# Mutating a nanobody against a BTB domain-containing protein

The target is a BTB domain-containing protein from Hortaea werneckii.

Target sequence: MSSSSQPTTRPPGPFTFCDLMESLAHDEMVNVVLNHDGTVLKIQRTLLRDQSPWFEKALTSGFIEGQSLTLRFPGVPSDVVQTFVYWMFRGHMPWDEDNSVDRMFKTHEELQALLARLWMFGEEHQLPKLQSQAMWGLCEQLEYTPPAVELLLEVYEGTAPDSPLREVMVNEAASGWSQQPQVSNQKSPTYSREDLDRLGAIPGFTADFAMALERQVRERASVQQ

Starting nanobody, numbered sequentially along the chain: QVQLQESGGGLVQPGGSLRLSCAASGRSTVGFSRSWFRQAPGKEREFVATATRNDRYAFYADSVQGRFTVSRDNAKNTVYLQMNSLKPEDTAVYYCAIRVFSRGRPSKYYWGQGTQVTVSS

Modelled complex:
């Protein structure tokens, strides 16, 4: 396992070149199934097992997934799984390549959703290096537009109260809220009253949001002095 | 349009410190993340550190975590990399980069020229 917490590390490799070549020649293949259409990505078992303790357990003999050589991720969108697989082989995100022509992501909001989901996928599957790269990308995308209400709902439903993902999301929501129409050409509020009512029904959101707004006010007061 | 120029590299003994600077010209880069990468001879360019445009978040490679600190001075349109407890493994050409996202187009890094850092006794 690589110790890097930053984007750009190659997949961890305890293997020497010769060990990897021998593994590829004799390794069992795992069928990774994409939810949207059932497409199968065939990946060497040893490469997946080396990703994390979660994968080690899932692919070990005596467990249902280890016995079937088929791996499914219920409820995980296909683009999240595809991005994880790309990252596993390349060590970085598809959009980090110079001169990339990958056009699968059209908006900042769509990238925010992918990156937040990728972070949650990494949390579930014990992939801290993936989480670090997802967080970095997410923070970059959040500088362009605050998170959509639907993404905030999804993040709060999928994370624990002290999650770093919640903290980033609510901080950036508060920043966008406090910078009202001056930041955009739109006269609409970032979140409608109905949006805030929906978010407020989730335990912890209102307190987190209020605390984030208070920090924004204090930060602005400090800069002005 | 944007030109990035690194400075502050040099020769330093193990355990020493250096501060790299990355000045931007041609236009302001306040609205963009600024990143540091490095490339040792015969190796691929690797990520070192980044700071978001608002300095609220910083990200570091594991190999430099706790030893390197990124900061910025928006009035001077300059980003810094403070490198402490330097090791011979930190020897590389260090590059400054900004990342630009455009709707409907692939993201792209714009690179500086690089500055050499050599850590040896």
């Amino acid at each position: 396992m690589s110790s890097s917490s930053q984007p750009t590390t190659r997949p961890p490799g305890p293997f020497t070149f010769c060990d990897l070549m021998e593994s590829l020649a004799h390794d069992e293949m795992v069928n990774v199934v994409l939810n949207h259409d059932g497409t199968v990505l065939k990946i060497q078992r040893t490469l997946l097992r080396d990703q994390s303790p979660w994968f080690e357990k899932a692919l070990t003999s005596g467990f249902i997934e280890g016995q079937s050589l088929t791996l499914r991720f219920p409820g995980v969108p296909s683009d999240v799984v595809q991005t994880f697989v790309y990252w596993m082989f390349r060590g970085h995100m598809p959009w980090d390549e110079d001169n990339s022509v990958d056009r699968m992501f059209k908006t900042h909001e769509e990238l925010q959703a992918l990156l937040a989901r990728l972070w949650m996928f990494g949390e579930e599957h014990q992939l801290p290096k993936l989480q670090s790269q997802a967080m970095w990308g997410l923070c970059e995308q959040l500088e362009y537009t605050p998170p959509a209400v639907e993404l905030l709902l999804e993040v709060y439903e999928g994370t624990a109260p002290d999650s770093p993902l919640r903290e980033v999301m609510v901080n950036e929501a508060a920043s966008g809220w406090s910078q009202q129409p001056q930041v955009s050409n739109q006269k609409s509020p970032t979140y409608s009253r109905e949006d805030l009512d929906r978010l407020g029904a989730i335990p912890g959101f209102t307190a987190d949001f209020a605390m984030a707004l208070e920090r924004q006010v204090r930060e602005r007061a400090s800069v002005q002095q | 349009q944007v030109q990035l120029q690194e400075s502050g590299g040099g020769l330093v003994q193990p355990g020493g410190s250096l501060r790299l600077s990355c000045a931007a010209s041609g236009r302001s880069t306040v609205g963009f993340s600024r990143s540091w990468f490095r490339q040792a001879p015969g190796k691929e360019r690797e990520f070192v550190a980044t700071a978001t445009r608002n300095d609220r978040y910083a990200f570091y490679a594991d190999s430099v975590q706790g030893r390197f600190t990124v900061s910025r001075d928006n009035a001077k349109n300059t980003v810094y990399l403070q490198m402490n407890s330097l090791k011979p493994e930190d020897t590389a050409v260090y590059y400054c980069a900004i990342r630009v996202f455009s709707r409907g187009r692939p993201s792209k890094y714009y690179w500086g020229q690089g500055t050499q850092v050599t850590v040896s006794s």

All structures and outcomes here are computed predictions rather than experimental measurements.

## 1. Thr52Asn/Asn54Ala

Q: In the binder's CDR2, Thr52 grazes target Cys139 and Glu143, and Asn54 grazes target Glu143 and Glu172. Does Thr52Asn/Asn54Ala improve the starting design's fit?

A: No, predicted binding worsens, so the starting design remains the baseline. The variant has no reliable modelled position. These light contacts may help seat the loop, but the two mutations' effects cannot be separated.

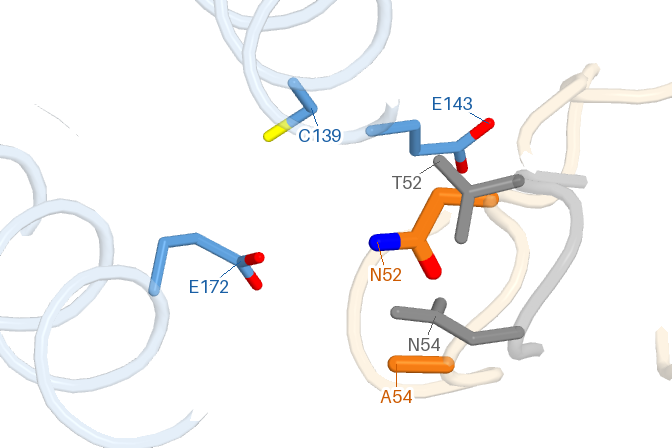
Thr52Asn/Asn54Ala, with old side chains gray, new ones orange, and target Cys139, Glu143 and Glu172 blue. Throughout, dashed lines are the polar contacts of just the one model drawn; the text follows the consensus of the predictions, so the two can differ.

## 2. Arg99Ile

Q: Binder Arg99, in CDR3, forms salt bridges with target Asp96 and Glu140. Should Arg99Ile bind better or worse than the baseline?

A: Worse; predicted binding drops, and the pose is uncertain. Isoleucine cannot pair with either carboxylate, so losing the salt bridges probably explains the decline.

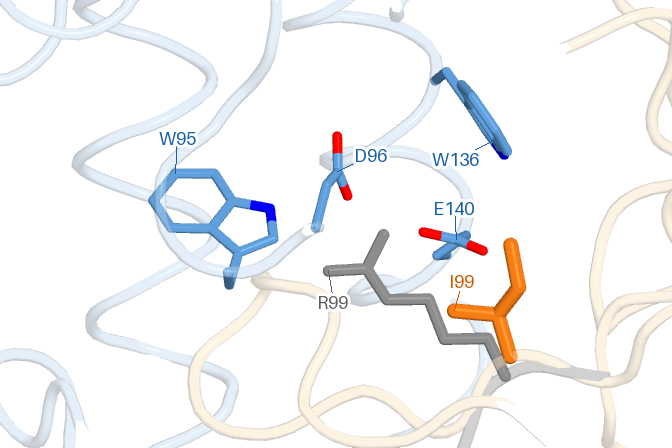
Arg99Ile overlaid on the baseline pose, near target Asp96 and Glu140.

## 3. Phe59Leu/Phe101Leu

Q: Binder Phe59 (CDR2) rests against target Met135, Trp136 and Cys139, and binder Phe101 (CDR3) against target Trp95, His108 and Gln141. Would Phe59Leu/Phe101Leu be preferred over the baseline?

A: No, the baseline is predicted to bind far better. No dependable pose emerges. Leucine is still hydrophobic, which suggests that one or both sites need the size or flat face of a ring.

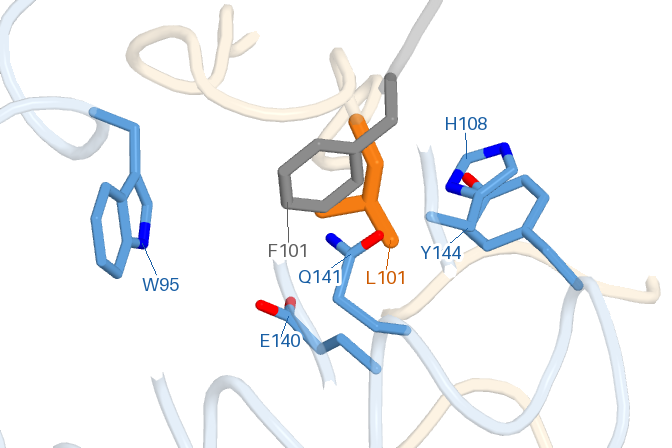
Phe101Leu overlaid on the baseline pose, near target Trp95, His108 and Gln141.

## 4. Arg56Asp/Tyr57Gln

Q: In CDR2, binder Arg56 forms a salt bridge with target Glu172. Neighbouring Tyr57 hydrogen-bonds to that glutamate and lies against it and target Cys139 and Val168. True or false: Arg56Asp/Tyr57Gln would favor binding.

A: False; it is predicted to disfavor binding strongly, and the variant cannot be placed reliably. Aspartate may repel target Glu172, while glutamine gives up the aromatic surface. Either could be responsible.

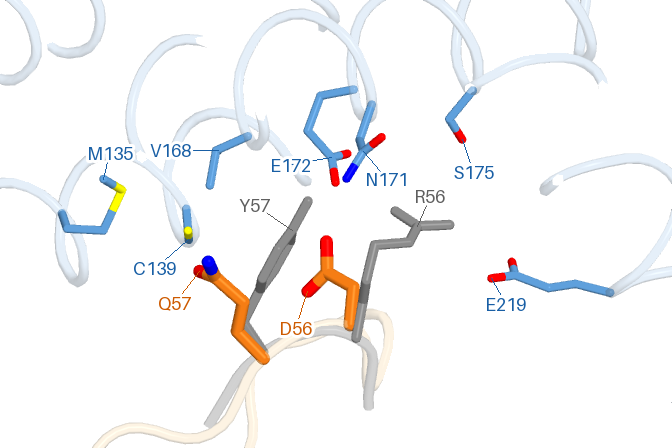
Arg56Asp/Tyr57Gln overlaid on the baseline pose, near target Cys139, Val168 and Glu172.

## 5. Lys108Glu

Q: Binder Lys108, in CDR3, makes no lasting contact with the target. Does Lys108Glu improve complementarity?

A: No, computed binding worsens, with no trustworthy pose. Direct contacts do not explain this. The charge reversal might disturb the loop or weaken long-range attraction to an acidic surface.

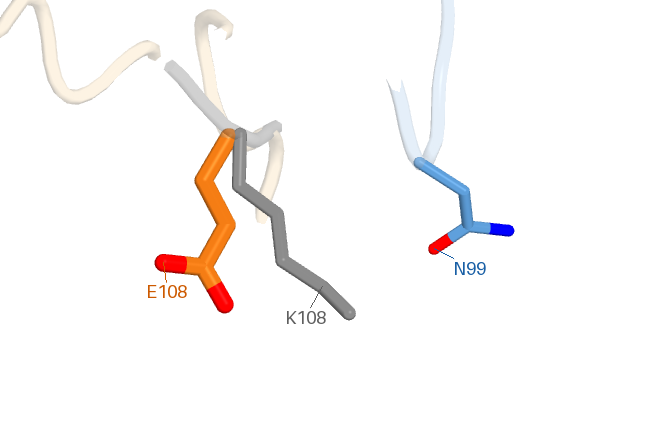
Lys108Glu overlaid on the baseline pose, with target Asn99.

## 6. Arg99Leu

Q: Binder Arg99 still pairs with target Asp96 and Glu140. If I order Arg99Leu, should I expect better or worse binding?

A: Worse; predicted binding falls, and the new contacts are uncertain. Both isoleucine and leucine lose here, suggesting that hydrophobic bulk cannot replace a positive charge beside these acids.

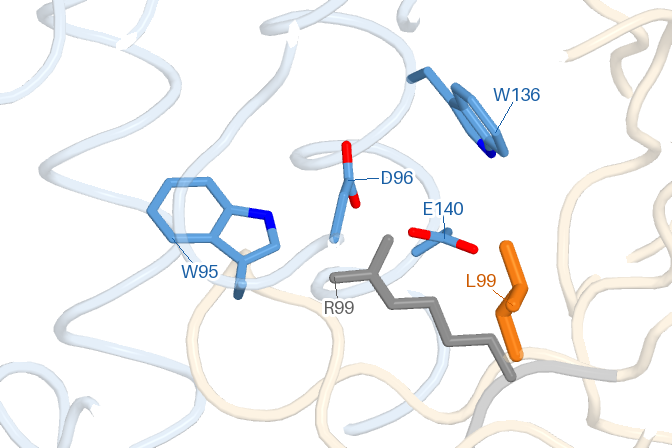
Arg99Leu overlaid on the baseline pose, near target Asp96 and Glu140.

## 7. Val100Ile/Pro106Glu

Q: In the binder's CDR3, Val100 has no persistent target contact, and Pro106 sits against target Val101. Would Val100Ile/Pro106Glu be preferred over the baseline?

A: Yes, it is predicted to bind better and becomes the baseline. Ile100 only brushes target Tyr144, and Glu106 has no steady partner, but the pose shifts. Binder Phe32 now meets target Tyr144, and binder Ser33 hydrogen-bonds to target Glu143 through both backbone and side chain.

In exchange, binder Arg53 loses its backbone hydrogen bond to target Glu143, and binder Arg56 and Tyr57 lose their polar links to target Glu172. The gain plausibly comes from this reseating, though neither mutation can be credited alone.

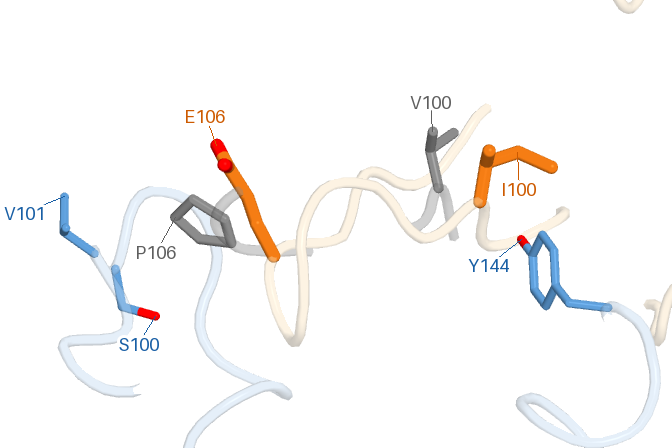
Val100Ile/Pro106Glu with target Ser100, Val101 and Tyr144.

## 8. Arg105Leu

Q: Binder Arg105, in CDR3, lies against target Trp95, Met104 and Leu111. True or false: Arg105Leu would favor binding.

A: True; modelled binding improves, and the mutation is kept. Leu105 retains the contact with target Leu111 as the pose shifts, while binder Gly104 loses a backbone-to-backbone hydrogen bond with target Lys106. This nonpolar patch probably accommodates leucine more readily than a charged group.

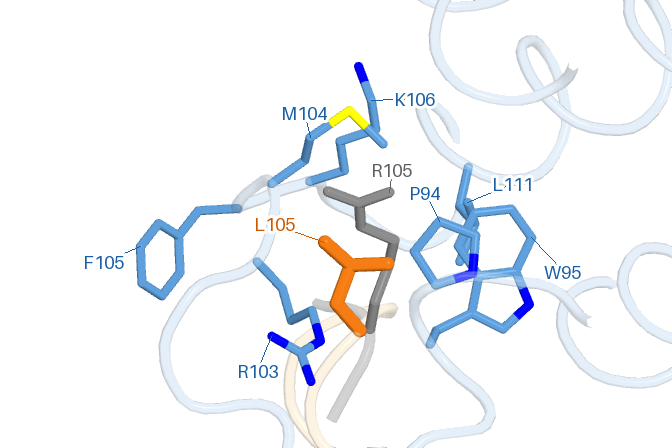
Arg105Leu with target Trp95, Met104, Lys106 and Leu111.

## 9. Phe101Ile

Q: Binder Phe101 now rests against target Glu140 and Tyr144, with its backbone hydrogen-bonded to that tyrosine. Does Phe101Ile improve the fit?

A: No, predicted binding worsens sharply, and no convincing pose remains. Shorter, beta-branched isoleucine probably cannot reproduce the ring's packing. This agrees with the earlier loss involving Phe101Leu, and here the position is tested alone.

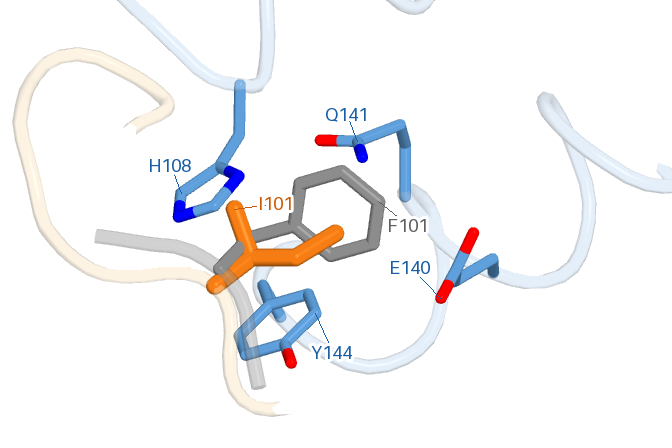
Phe101Ile with target His108, Glu140, Gln141 and Tyr144.

## 10. Phe32Arg/Gly104Asn

Q: Binder Phe32 (CDR1) leans on target Tyr144, and binder Gly104 (CDR3) just reaches target Lys106. Should Phe32Arg/Gly104Asn bind better or worse than the baseline?

A: Better; predicted binding improves, and both mutations are carried forward. Arg32 keeps the packing and adds hydrogen bonds to target Tyr144 and the backbone of target Glu143, while Asn104 remains peripheral. As the pose shifts, binder Tyr57 gains a hydrogen bond to target Glu167, and binder Arg56 stops packing against target Asn171. Arginine's new bonds are a plausible cause, but neither mutation is tested alone.

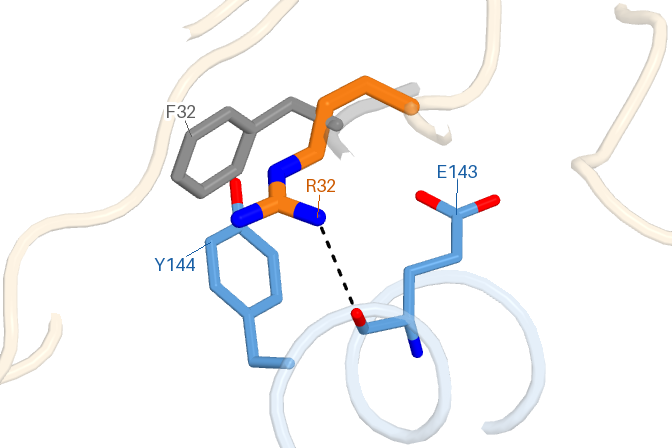
Phe32Arg with target Glu143 and Tyr144.

## 11. Arg53Trp/Ala58Thr

Q: Binder Arg53, in CDR2, hydrogen-bonds to the backbones of target Leu142 and Glu143 and forms a salt bridge with target Glu172. It also lies against Glu143 and bonds to it through its own backbone. Binder Ala58 has no stable target contact. Would Arg53Trp/Ala58Thr be preferred?

A: No, the baseline is expected to bind better. Trp53 keeps only the packing against target Glu143, and Thr58 finds no partner. Binder Tyr57 switches its hydrogen bond from target Glu167 to Asn171. Losing arginine's polar contacts may be the cost, though this pair cannot establish that.

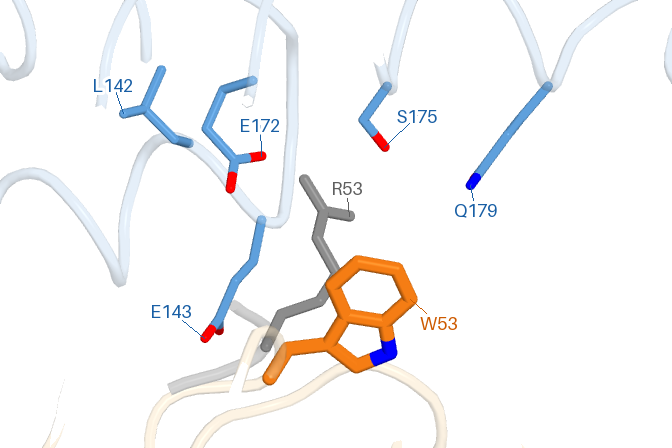
Arg53Trp with target Leu142, Glu143 and Glu172.

## 12. Thr29Ser/Arg53Trp

Q: Binder Thr29, in CDR1, has no consistent target contact, whereas binder Arg53 engages target Leu142, Glu143 and Glu172. True or false: Thr29Ser/Arg53Trp would favor binding.

A: False; it is predicted to disfavor binding. Ser29 stays unengaged, and Trp53 only skims target Glu143. Binder Asn54 gains a hydrogen bond to target Glu172, but binder Arg32 loses its bond to the target backbone. Suspicion falls on the mutation shared with the previous variant.

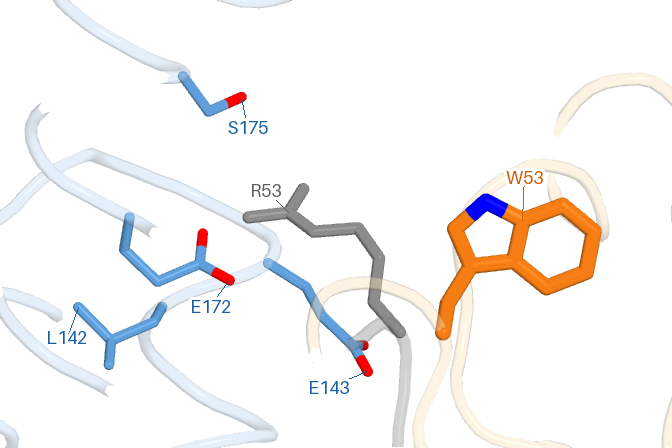
Arg53Trp beside target Leu142, Glu143, Glu172 and Ser175.

## 13. Arg53Trp/Ser102Asn

Q: Binder Ser102, in CDR3, lightly touches target His108, and binder Arg53 holds the same polar network. Does Arg53Trp/Ser102Asn improve complementarity?

A: No, modelled binding worsens. Asn102 keeps the light contact, and Trp53 rests against target Glu143. Binder Asn54 again bonds to target Glu172, while binder Tyr57 loses its bond to target Glu167. The missing arginine again seems the likeliest reason.

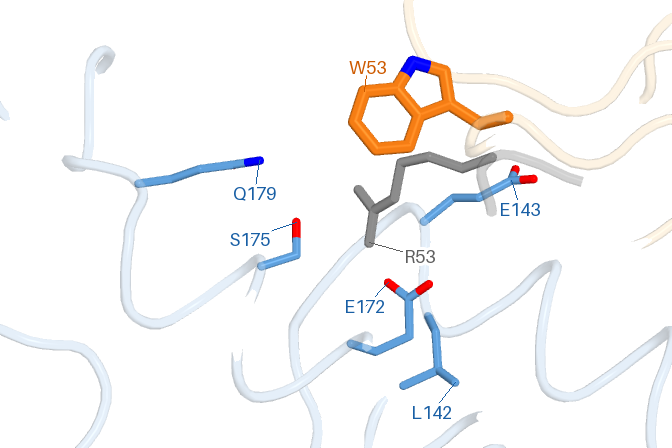
Arg53Trp near target Leu142, Glu143, Glu172 and Gln179.

## 14. Arg53Trp

Q: Binder Arg53 links the target's Leu142 and Glu143 backbone with its Glu172. Should Arg53Trp alone bind better or worse than the baseline?

A: Worse; predicted binding drops, so this mutation is enough to cause a loss. Trp53 lies against target Glu143, binder Asn54 bonds to target Glu172, and binder Leu105 loses its packing against target Lys106. Tryptophan's bulk apparently cannot compensate for arginine's charge and hydrogen bonds.

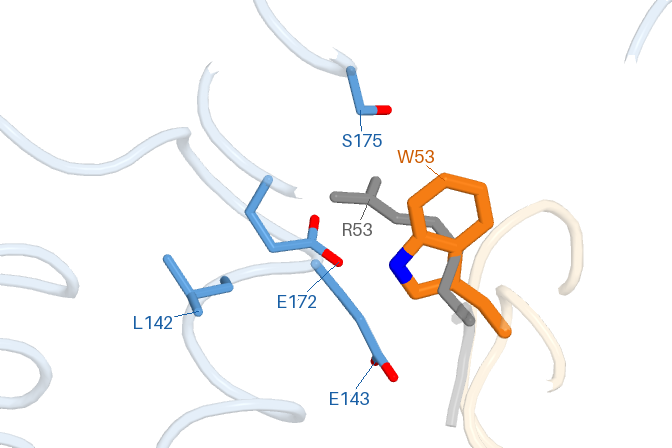
Arg53Trp among target Leu142, Glu143, Glu172 and Ser175.

## 15. Gly31Ser/Arg53Trp

Q: Binder Gly31, in CDR1, grazes target Glu143, which binder Arg53 also holds. Would Gly31Ser/Arg53Trp be preferred over the baseline?

A: No, the baseline is predicted to bind far better. Ser31 still only grazes target Glu143, Trp53 rests against it, and binder Asn54 bonds to target Glu172. Binder Arg32 loses its bond to the target backbone, and binder Tyr57 its bond to target Glu167. Serine appears to deepen the loss from Arg53Trp, perhaps because glycine's flexibility helps position Arg32.

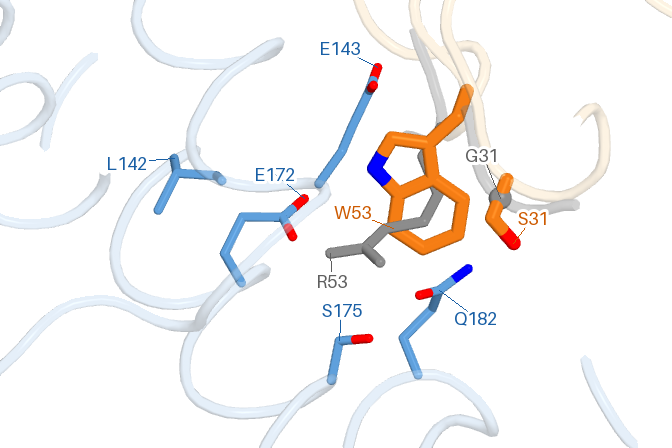
Gly31Ser/Arg53Trp with target Leu142, Glu143 and Glu172.

## What this target wants from a binder

The best design is variant 10, carrying Phe32Arg/Val100Ile/Gly104Asn/Arg105Leu/Pro106Glu. It is predicted to bind far better than the start, with a confidently modelled interface.

Final sequence: QVQLQESGGGLVQPGGSLRLSCAASGRSTVGRSRSWFRQAPGKEREFVATATRNDRYAFYADSVQGRFTVSRDNAKNTVYLQMNSLKPEDTAVYYCAIRIFSRNLESKYYWGQGTQVTVSS

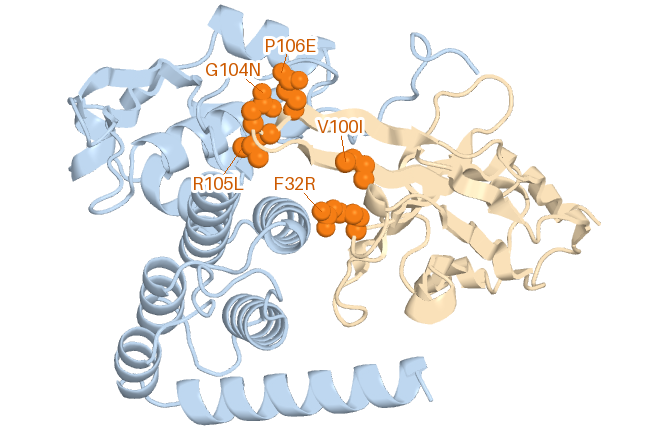
The final complex, with the target pale blue, the binder pale orange, and side chains that differ from the start as orange spheres.

The predictions favor positive charges and hydrogen-bond donors facing the target's acidic helices. Binder Arg99 pairs with target Asp96 and Glu140, and binder Arg53 with target Glu172. Binder Arg32, Ser33 and Arg53 converge on target Glu143. Binder Arg56 pairs with target Glu167, although it sits near the like-charged target Arg215.

They also favor aromatic and nonpolar packing. Binder Phe101 needs its ring against target Glu140 and Tyr144, and binder Leu105 suits the target's Phe105 to His108 stretch and Leu111. Binder Phe47, Thr50 and Phe59 cover target Trp136, while binder Thr52 and Tyr57 cover target Cys139, though none of these five is tested alone.

The predictions argue against aliphatic replacements at binder positions 99 and 101, tryptophan at 53 (especially with serine at 31), glutamate at 108, and the pairs Arg56Asp/Tyr57Gln and Thr52Asn/Asn54Ala. Positions with little direct contact can shift predicted binding either way, so each mutation is best judged across the whole interface.